Reshaping a nanobody against a DUF3892 protein

Our target is a DUF3892 domain-containing protein from Actinomycetes, and the sequence we use may be just one domain of it.

Target sequence: MAIEITHVRFGGTIKTEDEIVRYRWKNTGTGTTGESDKPTLVAWVESNPGAAVVGSGTNRVQVGVVDPVRGRKYLRTYADGKWTNNLVNLPTF

Starting nanobody: QVQLVESGGGSVQAGGSLRLSCAASGSTFSEYNMGWYRQAPGKQRELVAAINSFGIPYYADFVKGRFTISRDNAKNTVYLQMNSLKPEDTAVYYCKASIFDPGGSLAQYIYWGQGTQVTVSS

Predicted structure:
Amino acid sequence: MAIEITHVRFGGTIKTEDEIVRYRWKNTGTGTTGESDKPTLVAWVESNPGAAVVGSGTNRVQVGVVDPVRGRKYLRTYADGKWTNNLVNLPTF
Amino acid sequence: QVQLVESGGGSVQAGGSLRLSCAASGSTFSEYNMGWYRQAPGKQRELVAAINSFGIPYYADFVKGRFTISRDNAKNTVYLQMNSLKPEDTAVYYCKASIFDPGGSLAQYIYWGQGTQVTVSS
């Protein structure tokens, strides 16, 4: 059972991964949806490595936690050992 | 509730291989996220590898391609193939199962196995 992140909300006009403040997600097993703020979902992803994804089928990528030298932790997609930018390309809400 | 039983641990020379297994009891194994963690004496338990319900693996950086996690939902079992073992891999290895609340919250239920000892001699 995983969550698929389906939508993002930015805190301002800058559309980078660290500026996302809220997420909409779907439980992939039950279809149940929910919303979480960044601190809540970051903690969840830290406790559930590899269980959050973006996309479906062959385009599905995992979500990891970035712990920057300065600033707060944030979520970013991760594929083949490299960070990717799939979260900022999701629909907003 | 799920119960987890690890097996396959033991002693091996550096450069050797071991295959760990974790058998799960209970229904709905295919919905669980599965993982292997390890704890060496005097250290905190750390992630080794995880595999989600889609079968997509996630590895800690120190694995560096030496270990492979896999799952067999028909047998309710998760595996850790450990190659190119080093003395620093010596630890108790724990199987973890997790599932979050189907009611739309992120609350989670976590289950741990008893652990299996892996010892790598130089």

We number residues sequentially along each chain, without an antibody numbering scheme. Every structure here is computed, and the effect of each substitution is inferred from a predicted interface rather than measured.

The site takes in the target's N-terminal M1, A2 and I3, the strand residues W25 and N27, and a helix bearing W44 that runs into a loop at N48, P49 and G50. The target's R60, Q62 and Y78 complete it. The nanobody starts with CDR1 at the N-terminus, CDR2 along the loop and CDR3 by the tryptophans. Each step modifies the best binder so far, which I call the working design.

We begin with G104A in CDR3, and predicted affinity is unaltered. The binder's glycine only grazes target W25 and T32, and alanine does the same while also brushing T33. An extra methyl at the rim probably buries too little to matter, so we keep the starting design.

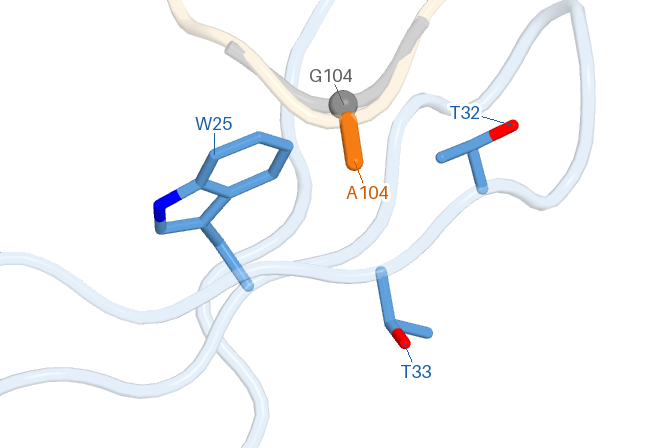
G104A beside target W25, T32 and T33, with the old side chain gray, the new one orange and target residues blue, as in all the close-ups. Only one of the repeated predictions is pictured each time, with dashes for its possible hydrogen bonds; the text counts only contacts that most of the models share.

Next we assess Y32F in CDR1 with S105N in CDR3, and the binder is predicted to perform like the working design. Binder position 32 has no steady contact with or without its hydroxyl, and either polar residue at 105 just skims target W25. Neither substitution is kept.

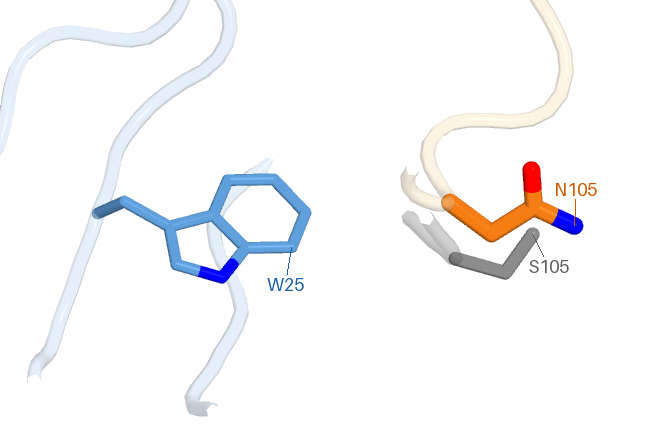
S105N beside target W25.

The computed outcome of K96S, at the base of CDR3, is a loss of binding. The lysine hydrogen-bonds to the backbone of target S47, a reach that serine probably cannot manage. The variant has no reliable pose in which to check that idea, and the lysine stays.

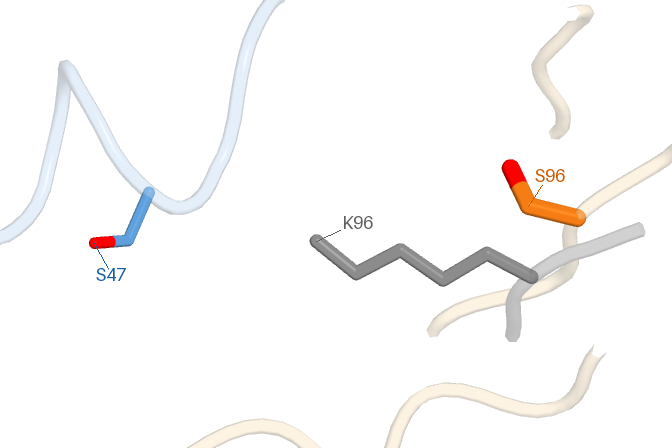
K96S beside target S47.

Modeling suggests that with Y58K in CDR2, the binder loses a great deal of affinity. The tyrosine lies against target P49, Q62 and Y78, and aromatic rings make good partners for proline. Lysine offers a flexible, charged chain in place of that flat face, which may be why the variant cannot be placed with confidence. We discard it.

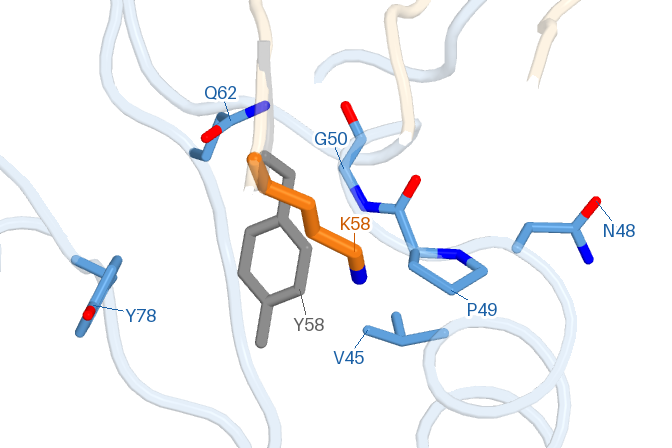
Y58K laid onto the earlier design's pose, with target P49, Q62 and Y78.

Now we combine Y58D with L106Y in CDR3, and predicted affinity comes out far behind the working design. Aspartate removes the same ring, while tyrosine replaces a binder leucine nestled among target I3, W25 and W44. Lost packing at one position and crowding at the other are both plausible. With no trustworthy pose and two changes at once, we cannot divide the blame, and we drop both.

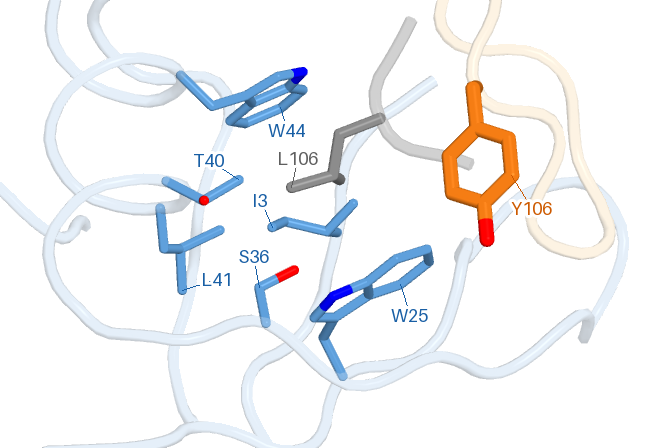
L106Y laid onto the earlier design's pose, with target I3, W25, L41 and W44.

In the G104N variant, modeled recognition of the target is intact. Asparagine gives up the glycine's faint touch on target W25 and T32, while binder L106 picks up target L41. As with alanine, a side chain here seems to add little, so we keep glycine.

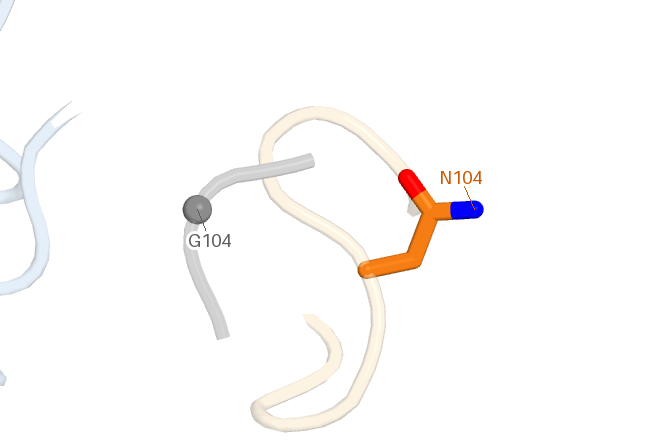
G104N, with the old binder laid onto the new pose and no target residue close enough to draw.

For N52H in CDR2 with P102F in CDR3, predicted affinity is compromised. The binder's asparagine hydrogen-bonds to the backbone of target G50, and its proline merely brushes target T30. Histidine may not reproduce that bond, or phenylalanine may disturb the loop, but the pose is too uncertain to say. Neither goes forward.

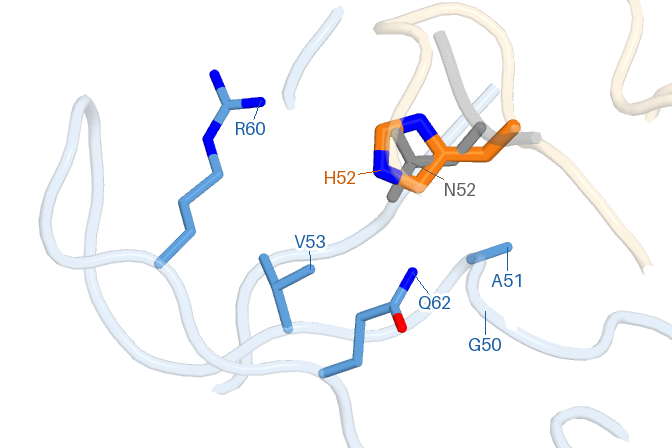
N52H near target G50, A51, V53, R60 and Q62.

We assess N33L in CDR1, and the binder is predicted to outperform the working design. The asparagine's hydrogen bond to the backbone of target M1 gives way to leucine resting against target A51, and the pose shifts. Binder F100 gains a backbone hydrogen bond to target N27 and a contact with N48, and binder D101 reaches target W25.

There are costs, as binder K96 loses its bond to target S47, binder Y58 leaves target Q62, and binder F100 leaves target A2. A nonpolar side chain seems to suit this spot, though the benefit may come from the whole rearrangement. We carry N33L forward.

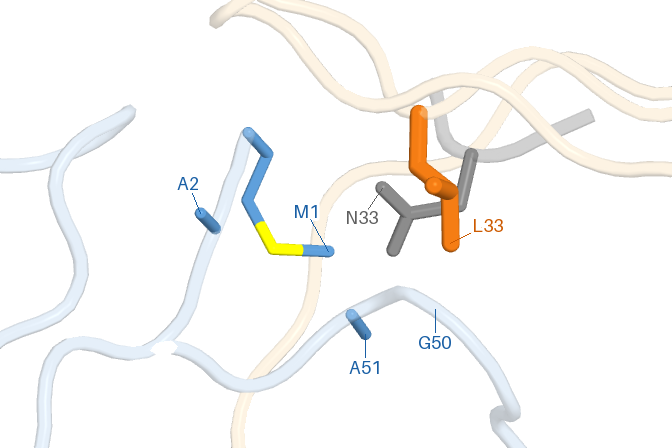
N33L beside target M1, A2, G50 and A51.

On this background we try Y58K again, and the computed outcome is a large loss of binding. Lysine touches target P49 and G50, just as tyrosine now does. Elsewhere, binder L33 gains target N48, but hydrogen bonds disappear between binder S53 and target M1 and between binder F100 and target N27. Touching the same neighbors is apparently no substitute for the ring, and tyrosine stays.

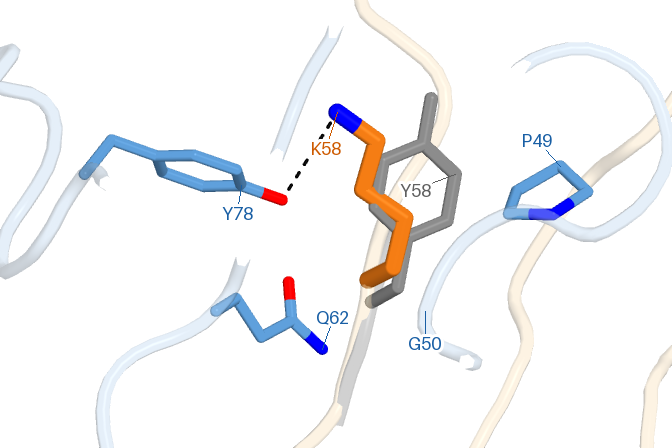
Y58K with target P49, G50, Q62 and Y78.

With I99R in CDR3, modeling suggests that the binder retains its affinity. Isoleucine contacts target M1 and G29, while arginine keeps only M1, presumably through its hydrocarbon stem. Next door, binder F100 lets go of target M1 and trades its backbone bond to target N27 for one to W44. These changes may roughly cancel, and we stay with isoleucine.

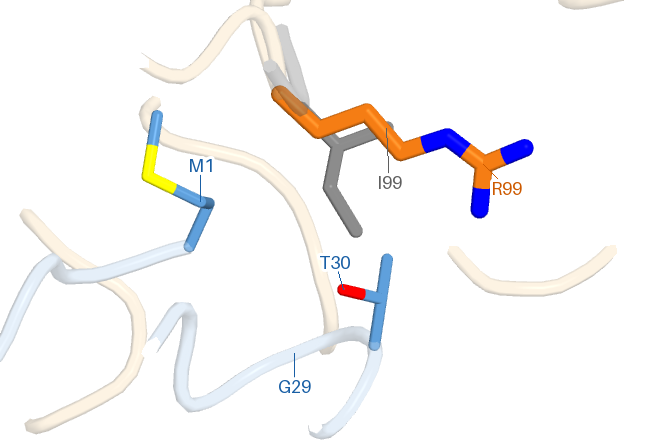
I99R beside target M1, G29 and T30.

The predicted affinity of I56L, in CDR2, comes out ahead of the working design. Both isomers lie against target R60 and Q62, whose long side chains offer some nonpolar surface, and binder Y58 loses its contact with target G50. The contacts do not explain the gain, though moving the branch point may improve the fit. Leucine joins the working design.

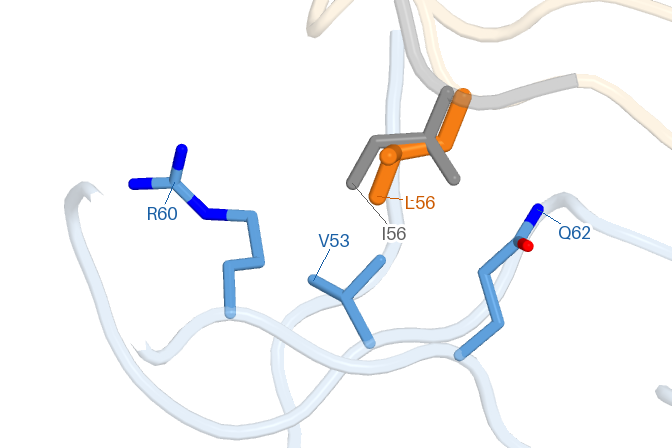
I56L beside target V53, R60 and Q62.

In the L56E variant, modeled recognition is poorer. Glutamate forms a salt bridge with target R60 but leaves Q62. Binder P57 also loses a backbone bond to target Q62, binder F54 loses target V53, and binder N52 loses target A2. The salt bridge probably fails to repay the lost packing and the cost of stripping water from the charges, so leucine remains.

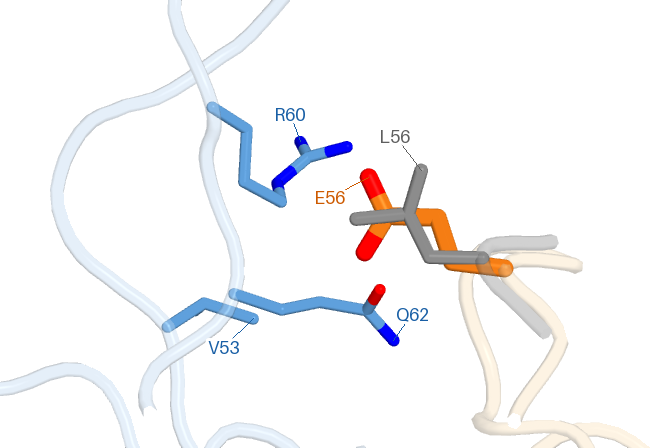
L56E beside target V53, R60 and Q62.

For F100L in CDR3, predicted affinity is essentially unchanged. Leucine keeps the backbone bond to target N27 but loses the ring's contacts with target M1, W44 and N48, and binder I99 slips off target G29 and T30. The contacts do not explain why this costs so little. We retain phenylalanine, though the ring appears dispensable here.

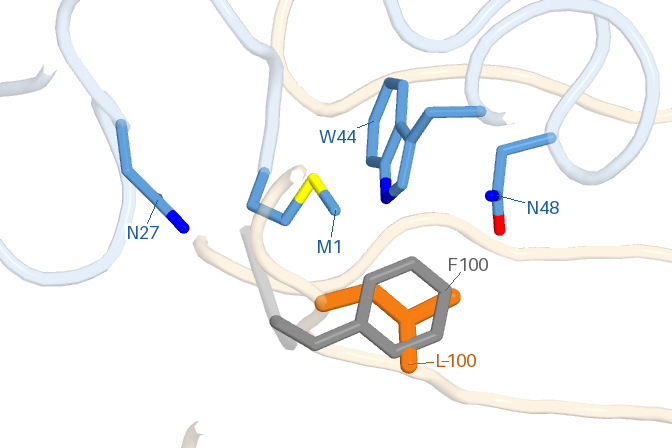
F100L with target M1, N27, W44 and N48.

We assess S105D, and the binder is expected to perform much like the working design. Neither serine nor aspartate has a steady target contact, so the charge probably just faces solvent. The working design stands.

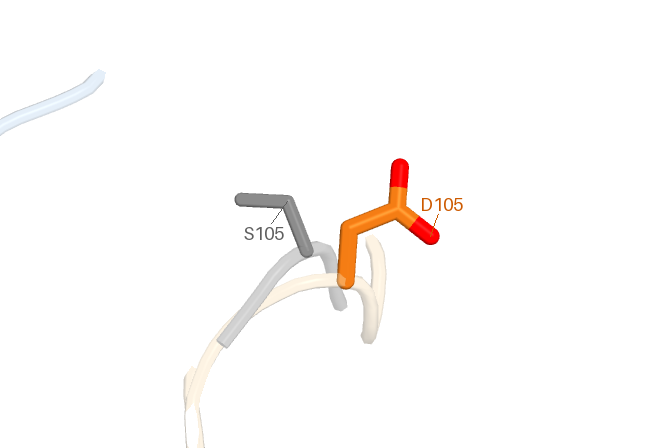
S105D, with no target residue close enough to draw.

The computed outcome of P102D together with S105D is a gain in binding. By now the binder's proline sits against target I3, W25, L41 and W44. Aspartate at 102 makes no steady contact, D105 grazes target W25, and the pose shifts. Binder L33 gains target N48, while binder A50 and Y58 settle against target P49 and G50, respectively. Binder Y32, N52 and F54 lose their links to target M1, A2 and V53, in that order.

Since S105D alone made no real difference, P102D seems to tip the balance, at least in its company. Removing a rigid proline may let CDR3 reseat itself. We keep both.

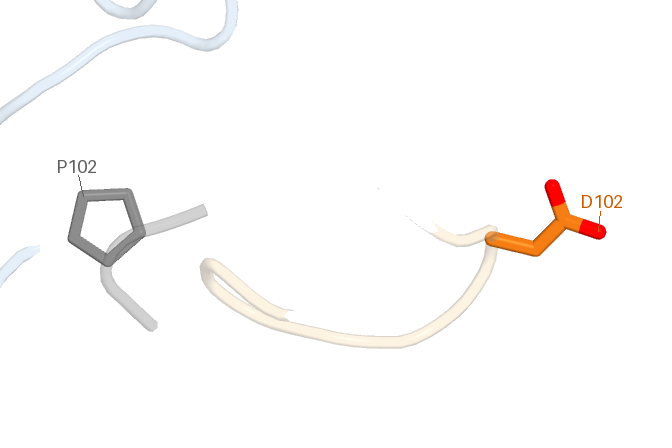
P102D, with the old binder laid onto the new pose and no target residue close enough to draw.

Modeling suggests that with A50S in CDR2 and D105G in CDR3, the binder gains affinity. Where alanine simply touches target P49, serine hydrogen-bonds to its backbone. Glycine replaces a glancing contact with target W25 with a backbone bond to target N27. Binder G104 also bonds to target T32, and binder F54 regains target V53. A small hydroxyl and a more pliable loop could each help, and we carry both forward without knowing their shares.

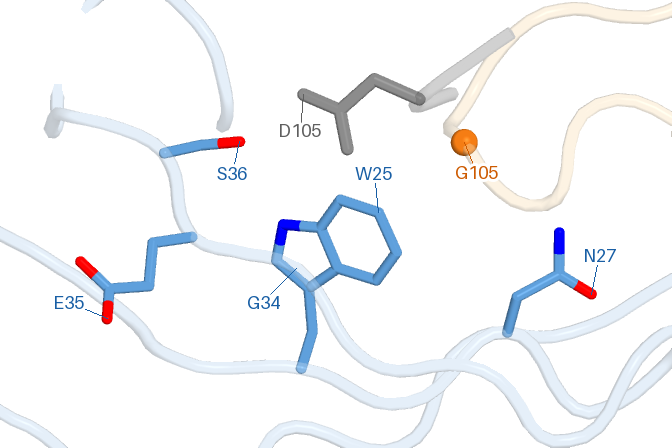
D105G near target W25, N27, G34, E35 and S36.

For S53N in CDR2 with L106I in CDR3, predicted affinity comes out far behind. Asparagine still touches target M1, but the hydrogen bond moves from M1's backbone to A2's. Isoleucine keeps target W25 and W44, including the backbone bond to W44, but loses I3. Binder E31 gains packing with target M1 while binder L33 and S98 lose it, and binder Y58 leaves target G50. Either substitution could upset the fit around the target's N-terminus, so we keep neither.

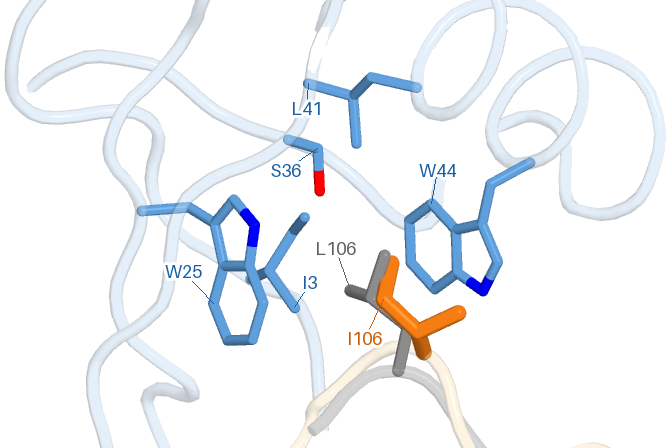
L106I among target I3, W25, L41 and W44.

That leaves the working design as our overall best, carrying N33L, A50S, I56L, P102D and S105G relative to the start. It is predicted to bind far better than the starting nanobody, with a confidently modeled interface.

Final sequence: QVQLVESGGGSVQAGGSLRLSCAASGSTFSEYLMGWYRQAPGKQRELVASINSFGLPYYADFVKGRFTISRDNAKNTVYLQMNSLKPEDTAVYYCKASIFDDGGGLAQYIYWGQGTQVTVSS

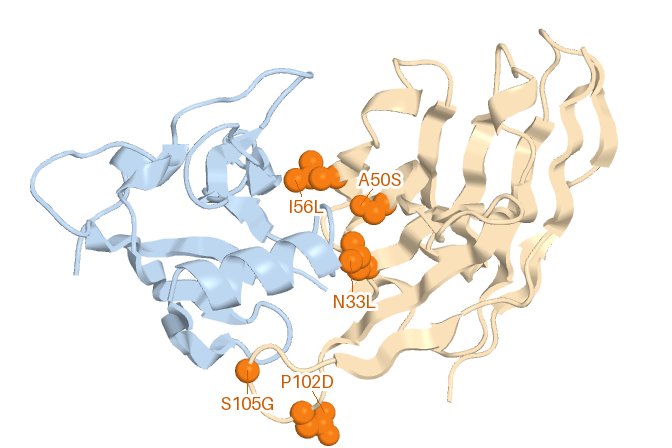
The whole final complex, with the target pale blue, the binder pale orange and the side chains that differ from the start as orange spheres.

So what does this target want? The predictions favor nonpolar packing at several anchors: binder L33 against target M1, N48 and A51, binder L56 against target R60 and Q62, and the ring of binder Y58 over target P49. Binder F54, never varied, covers target A2, T28, V53 and R60. Binder L106 fits among target I3, W25 and W44, and binder F100 packs nearby, although leucine there does about as well.

Around these anchors, the predictions favor hydrogen bonds to the target's backbone, from binder S50 to target P49, binder N52 to target G50, binder S53 to target M1 and binder K96 to target S47. In CDR3 they favor aspartate over proline at 102 and glycines at 104 and 105, whose backbones bond to target T32 and N27. The support for binder positions 50, 52, 53, 102 and 106, and for glycine at 105, comes from paired substitutions, so hold it more loosely.

Finally, the predictions argue against a charge in place of binder Y58, against shortening binder K96 to serine, and against trading the packing of binder L56 for a salt bridge.